# Designing a minibinder against a PemK/MazF toxin

The target is a type II toxin-antitoxin system PemK/MazF family toxin from Halobacteria.

Target sequence: MAYPQSAIVIAEDPFGNAPKRPYLILSNDHVPFYGQEYIAVVITTTARTEAIELTTNRFEKGRLPQMSYVSPWSVLTLKDWMITKQPAKATDTTVDDVRQEMEAYLRTD

Starting binder, 67 residues: DNVDRLIEVIIEQAEKGWYLLNAEIYTYNGHRRLLMKFVRYDPETRKPTEVKILLLDLVTQEVEEVN

Predicted complex (target, then binder):
Amino acid sequence: MAYPQSAIVIAEDPFGNAPKRPYLILSNDHVPFYGQEYIAVVITTTARTEAIELTTNRFEKGRLPQMSYVSPWSVLTLKDWMITKQPAKATDTTVDDVRQEMEAYLRTD
Amino acid sequence: DNVDRLIEVIIEQAEKGWYLLNAEIYTYNGHRRLLMKFVRYDPETRKPTEVKILLLDLVTQEVEEVN
Repeated sequence: MAYPQSAIVIAEDPFGNAPKRPYLILSNDHVPFYGQEYIAVVITTTARTEAIELTTNRFEKGRLPQMSYVSPWSVLTLKDWMITKQPAKATDTTVDDVRQEMEAYLRTD
Repeated sequence: DNVDRLIEVIIEQAEKGWYLLNAEIYTYNGHRRLLMKFVRYDPETRKPTEVKILLLDLVTQEVEEVN
């Protein structure tokens, strides 16, 4: 089963050396590789001014065990086989906010 | 706009078997560029096998390969 936009998943590090960690799925079902690959951003427990704090109201379903933050600048491609489970789902508003922060991060000004 | 371009690049590279590992901004000669590191995976071992670097100019939106 493919992971929808806003899913919060646990996946292996691409190099296989680090512990599994959470990611927020940004891609929707319109991408040509949906179900095999996903565009995602890293979720961390390190608070940073520029990161988006995953407060309780940002979860549609489930939760994470520690206060967590989305890093809008840490974009990557996840392969479906890297994902081991989906403990949570964020709100659509959270995804919108992440995209807005990505836009600010990549502005030419 | 630059997010749309970034997504377009990611999809184009994925169609060629290249997957974005990370990206970071740097400035050269007053130009902000996004340095994107892509990898290929061995289909049998699922380990990274090849790396390439693409530079996305955040003003012109042109992509340049660096080796």

Every structure here, and every gain, loss or tie, is computed rather than measured.

## Variant 1

Problem: How does the starting binder fare with D4E, L6I and L20I?

Solution: The result is a large predicted loss, with no reliable pose. The original L20 lies against target V75 and L76 and pairs its backbone with T77. Isoleucine branches nearer the backbone and might disturb this fit, but the helix substitutions could also be responsible.

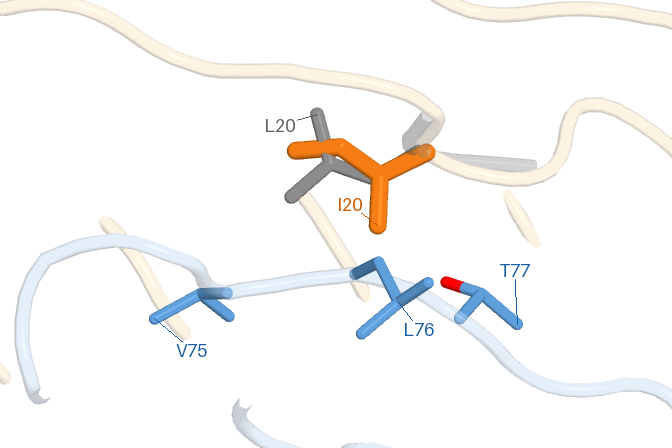
L20I overlaid on the earlier pose near target V75, L76 and T77, with the old side chain gray, the new orange and target residues blue. Throughout, dashed lines are the polar contacts of just the one model drawn; the text counts only contacts that most of the models share.

## Variant 2

Problem: What do N2F, V3R and Y41L do to the starting binder?

Solution: They underperform badly in silico, leaving the pose uncertain. In the incumbent, the best design so far, N2 hydrogen-bonds to target L106's backbone, V3 touches target M102 and E103, and Y41 meets target P14, K79, W81 and M82. Any of these contacts could suffer.

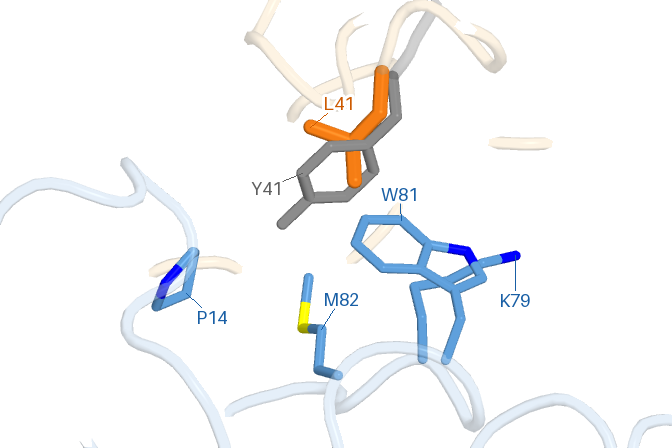
Y41L overlaid on the earlier pose beside target P14, K79, W81 and M82.

## Variant 3

Problem: How do E15K, A23E and R46H compare with the start?

Solution: This variant is superior by the score and becomes the incumbent. K15 rests on target P32, which glutamate only grazed. E23 reaches farther than alanine, hydrogen-bonding to target V75's backbone, while H46 preserves packing against target W81. The added contacts may help, though none is tested alone.

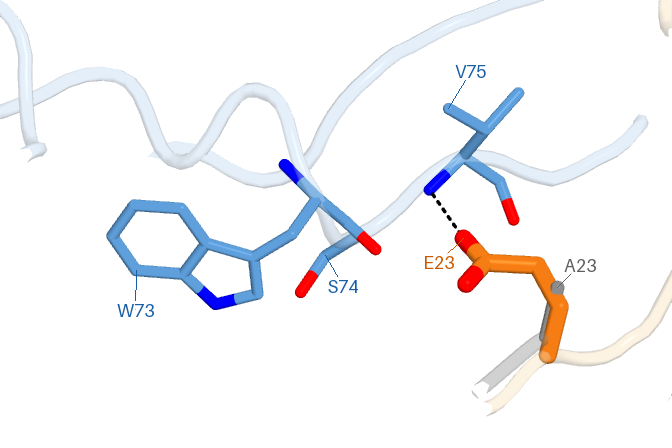
A23E beside target W73, S74 and V75.

## Variant 4

Problem: What follows from A14L in the binder's helix?

Solution: A large predicted loss follows. Alanine skims target F33 and E37. Leucine presses against E37, but binder Y19, I25 and L34 lose their packing on target T77, Y105 and L106, respectively. A side chain this bulky probably shifts the binder.

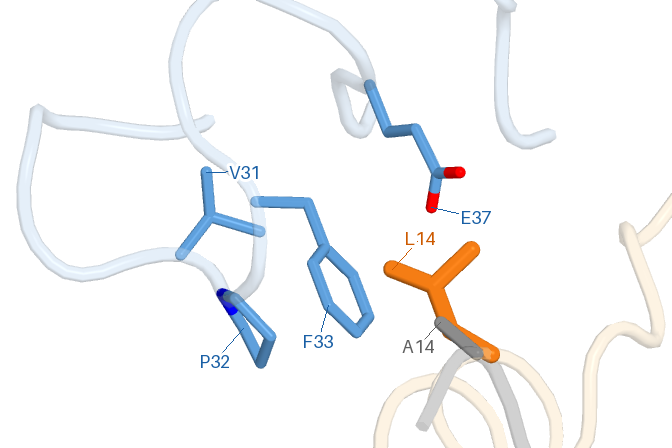
A14L near target V31, P32, F33 and E37.

## Variant 5

Problem: How does the incumbent respond to L58V in a loop?

Solution: The variant is inferior by the score. Leucine nestles against target L106, whereas the shorter valine only brushes L106 and T108. This position seems to need both reach and nonpolar character.

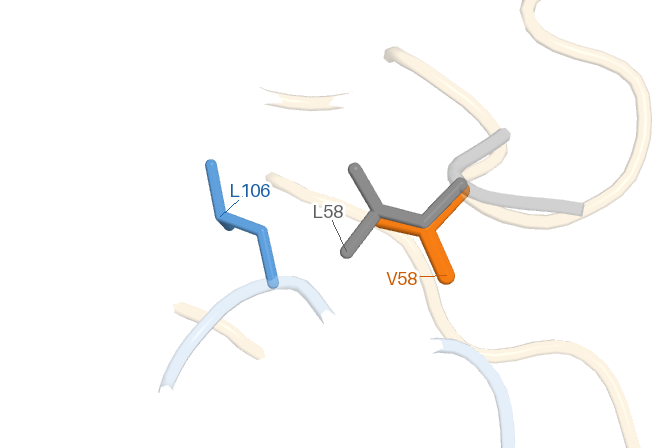
L58V beside target L106.

## Variant 6

Problem: What is the effect of L6D, L20H and L21F?

Solution: The predicted loss is large, and no dependable pose emerges. The incumbent's L6 contacts target L106, its L20 target V75 and L76, and its L21 target P14 and F15. Charged aspartate and polar histidine plausibly suit these greasy surfaces poorly, but individual effects are unknown.

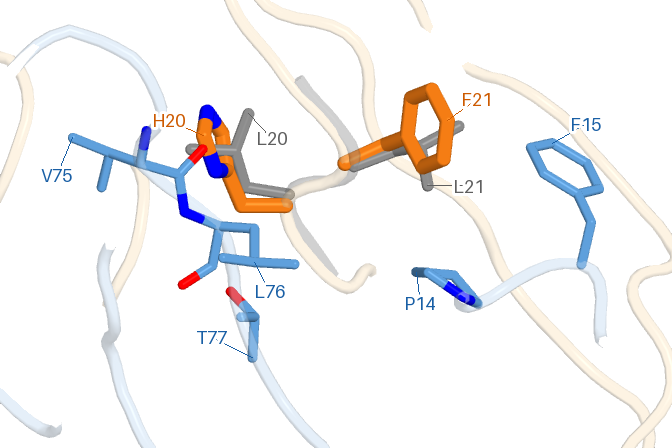
L21F and L20H overlaid on the earlier pose near target P14, F15, V75, L76 and T77.

## Variant 7

Problem: What happens with Y19A in the binder's first strand?

Solution: It outperforms the incumbent in silico and is carried forward. Tyrosine hydrogen-bonds to target E37 and K79 and packs against both and T77. Alanine retains only the T77 contact. The contacts do not explain the gain, though the ring may have been crowded.

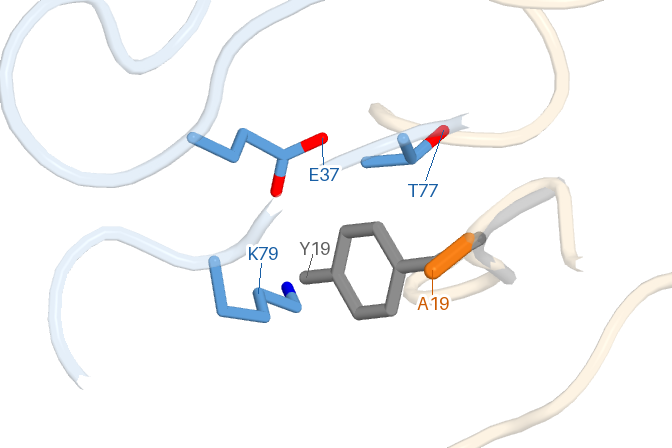
Y19A beside target E37, T77 and K79.

## Variant 8

Problem: Where do I11K, A14T and K15T leave the design?

Solution: It is about level by the score, so the incumbent stays. Binder positions 11 and 15 still touch target P32, and T14 settles against target P32, F33 and E37. Threonine, smaller than leucine, apparently fits here, at least alongside these substitutions.

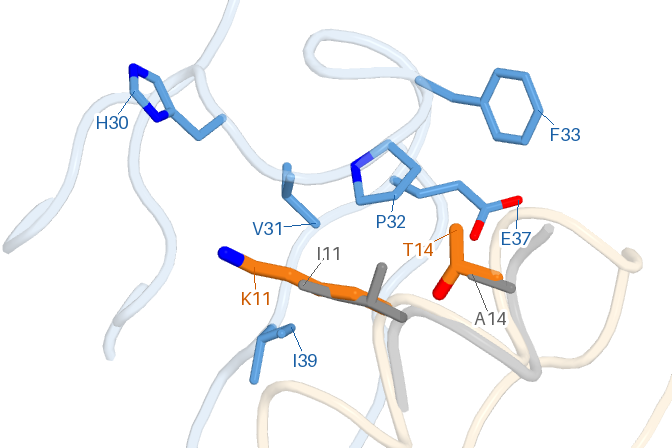
A14T and I11K near target V31, P32, F33, E37 and I39.

## Variant 9

Problem: How do V3N, L6F and A19L fare together?

Solution: They are far inferior by the score, with no trustworthy pose. In the incumbent, V3 meets target R99, M102 and E103, L6 meets target L106, and A19 meets target T77. Polarity at position 3 or renewed bulk at 19 might hurt, but no substitution can be singled out.

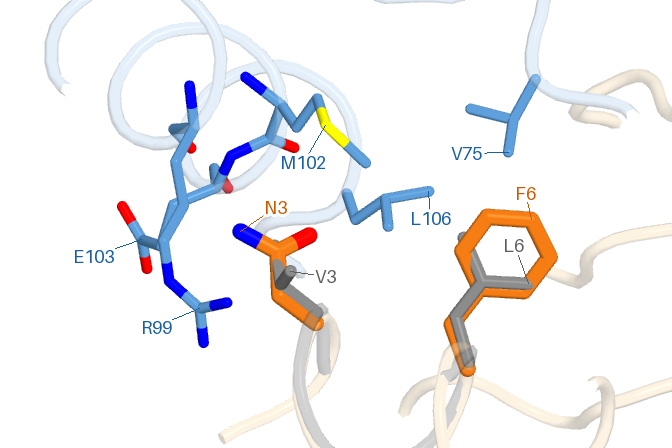
V3N and L6F overlaid on the earlier pose near target V75, R99, M102, E103 and L106.

## Variant 10

Problem: What comes of L20A, L21P and E23Y along the first strand?

Solution: The variant underperforms heavily in silico. A20 lacks leucine's close packing and hydrogen bonds to target T77, and P21 loosens its hold on target F15. Y23 trades a backbone hydrogen bond with target V75 for one with W73. Binder K37, V39 and Y41 gain contacts around target P14 and F15, but these apparently cannot offset the broken strand pairing. Proline, lacking a backbone NH, may contribute to that break.

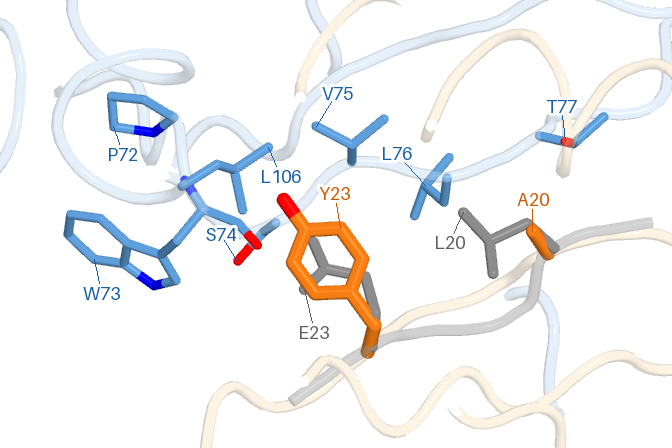
L20A and E23Y near target W73, V75, L76 and T77.

## Variant 11

Problem: What does the loop substitution P48I do?

Solution: The predicted effect is neutral, and it is not adopted. Both nonpolar side chains lie against target F15, so proline's ring seems dispensable. Binder L21 picks up contact with target P14, without evident benefit.

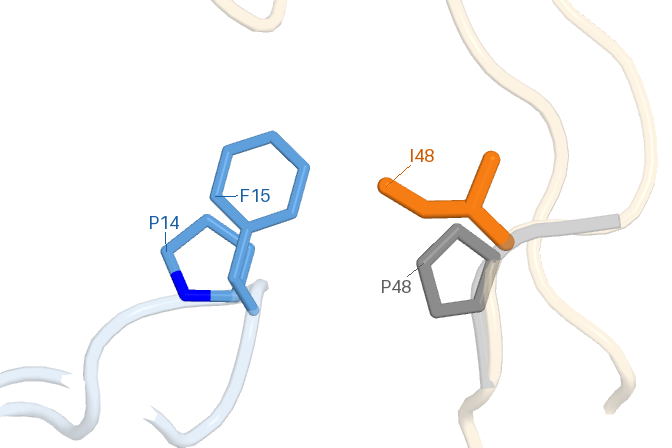
P48I beside target P14 and F15.

## Variant 12

Problem: How do L6F, E24K and R32K compare with the incumbent?

Solution: They bring a predicted gain and are all retained. F6 extends leucine's contact with target L106 to V75 and M102. K32 keeps arginine's hydrogen bonds to the backbone of target Y105 and R107 and adds packing on T108. Position 24 has no lasting contact either way. Binder E23 also gains a hydrogen bond to target Y105, and binder A14 reaches target P32. Fuller hydrophobic packing may help, but the credit cannot be divided.

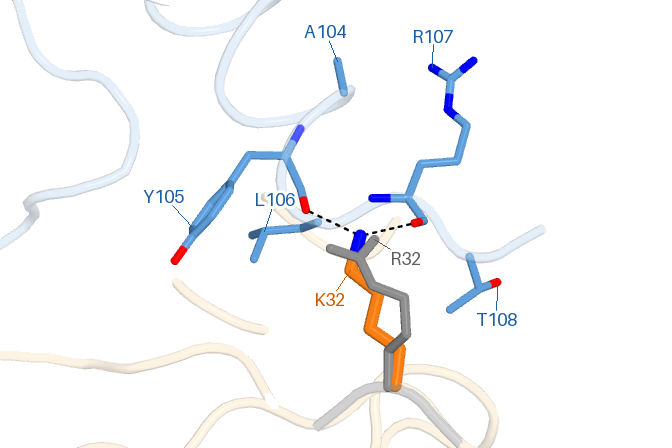
R32K beside target Y105, L106, R107 and T108.

## Variant 13

Problem: What results from I25V?

Solution: It ties in silico, and the incumbent stands. Both branched side chains rest against target Y105, suggesting that isoleucine's extra carbon adds little.

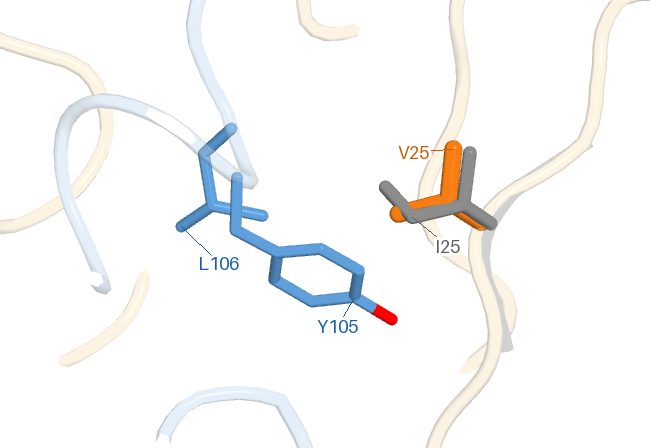
I25V beside target Y105 and L106.

## Variant 14

Problem: How does the design respond to I11T, R40K and E44K?

Solution: There is essentially no predicted change, and none is kept. T11 touches target P32 as isoleucine does, while binder positions 40 and 44 make no persistent contact before or after. Position 11 again appears tolerant of polarity.

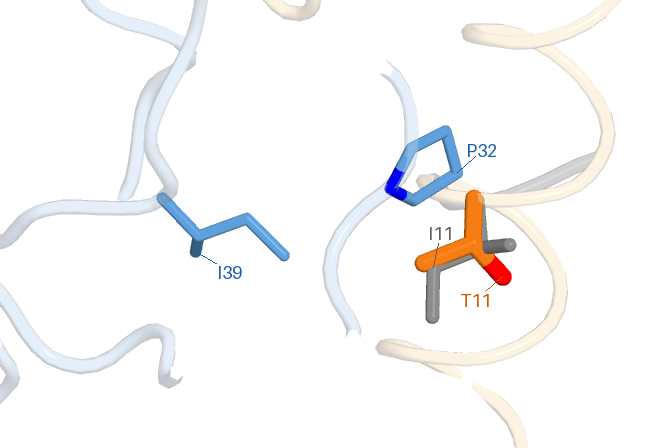
I11T near target P32 and I39.

## Variant 15

Problem: What is the outcome of V3A, K32G and L58K?

Solution: The variant is markedly inferior by the score. A3 keeps target E103 but loses M102, and G32 gives up all of lysine's contacts. K58 still touches target L106, adding T108 and a hydrogen bond to R107's backbone. Binder F6 also loses target M102, and binder D4 its salt bridge with target R99. Together, these changes suggest a loosened grip on the target's final helix.

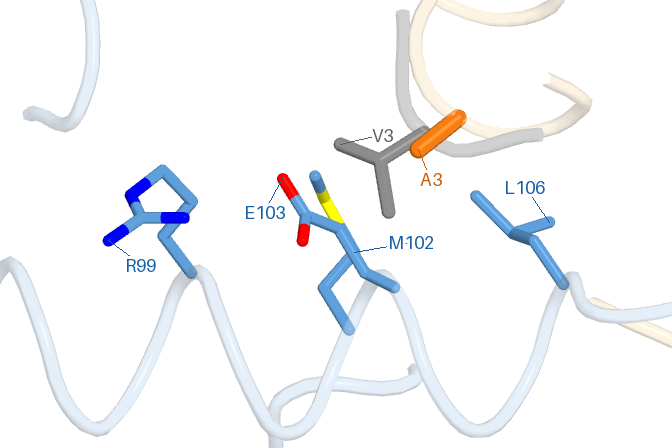
V3A near target R99, M102, E103 and L106.

## Variant 16

Problem: How do I25V, Y26V and E65R perform?

Solution: They roughly match the incumbent in silico and are set aside. V25 still packs against target Y105 and adds a hydrogen bond from its own backbone. Binder E23 and K32 lose their hydrogen bonds to Y105, and K32 leaves target T108, so the changes may cancel. Binder positions 26 and 65 remain without stable contacts.

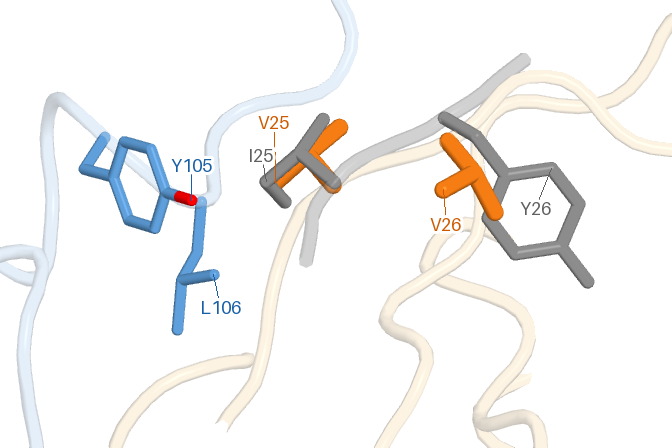
I25V and Y26V near target Y105 and L106.

## Variant 17

Problem: What do L21F, K32Q and L58S produce?

Solution: They produce a large predicted loss. F21 gains packing on target P14 and F15, but Q32 loses lysine's hydrogen bonds to target Y105 and R107, and S58 scarcely reaches target L106. Binder L34 also loses L106, and binder E23 its bond to target Y105. The weakened contacts around L106 probably outweigh the new ones.

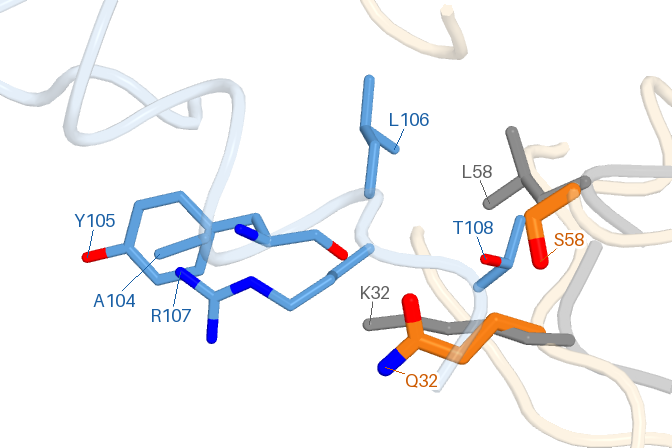
K32Q and L58S beside target Y105, L106, R107 and T108.

## The final design

Variant 12 is the best overall, far superior to the start by the score and with a confidently predicted interface. It carries L6F, E15K, Y19A, A23E, E24K, R32K and R46H.

Final sequence: DNVDRFIEVIIEQAKKGWALLNEKIYTYNGHKRLLMKFVRYDPETHKPTEVKILLLDLVTQEVEEVN

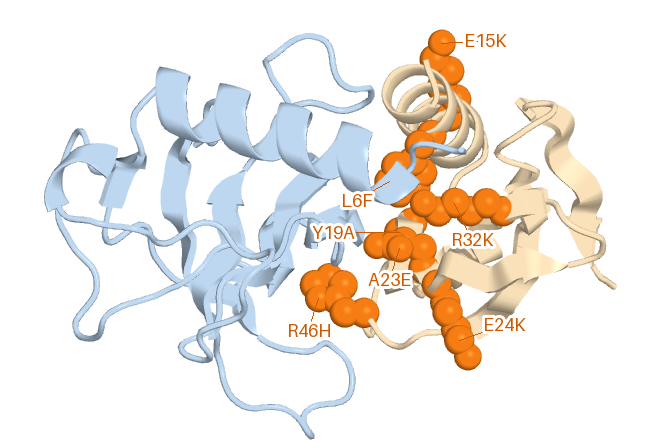
The final complex, with the target pale blue, the binder pale orange and substituted side chains as orange spheres.

## What this target wants

The predictions favor hydrophobic cover for target M102 and L106, supplied by binder V3, F6, L34 and L58, and a long, basic side chain at binder position 32 to reach the backbone of target Y105 and R107. They also favor L20 pairing with target T77, with E23 bonding nearby, and alanine at positions 14 and 19. Binder Y41, H46 and P48 cover the ring-rich patch around target P14, F15 and W81.

Binder positions 11, 25 and 48 appear tolerant. The clearest things to avoid are leucine's bulk at 14 and a shorter side chain at 58. Replacing L20 or V3, or putting glycine or glutamine at 32, also accompanies large predicted losses, though always in combination with other substitutions.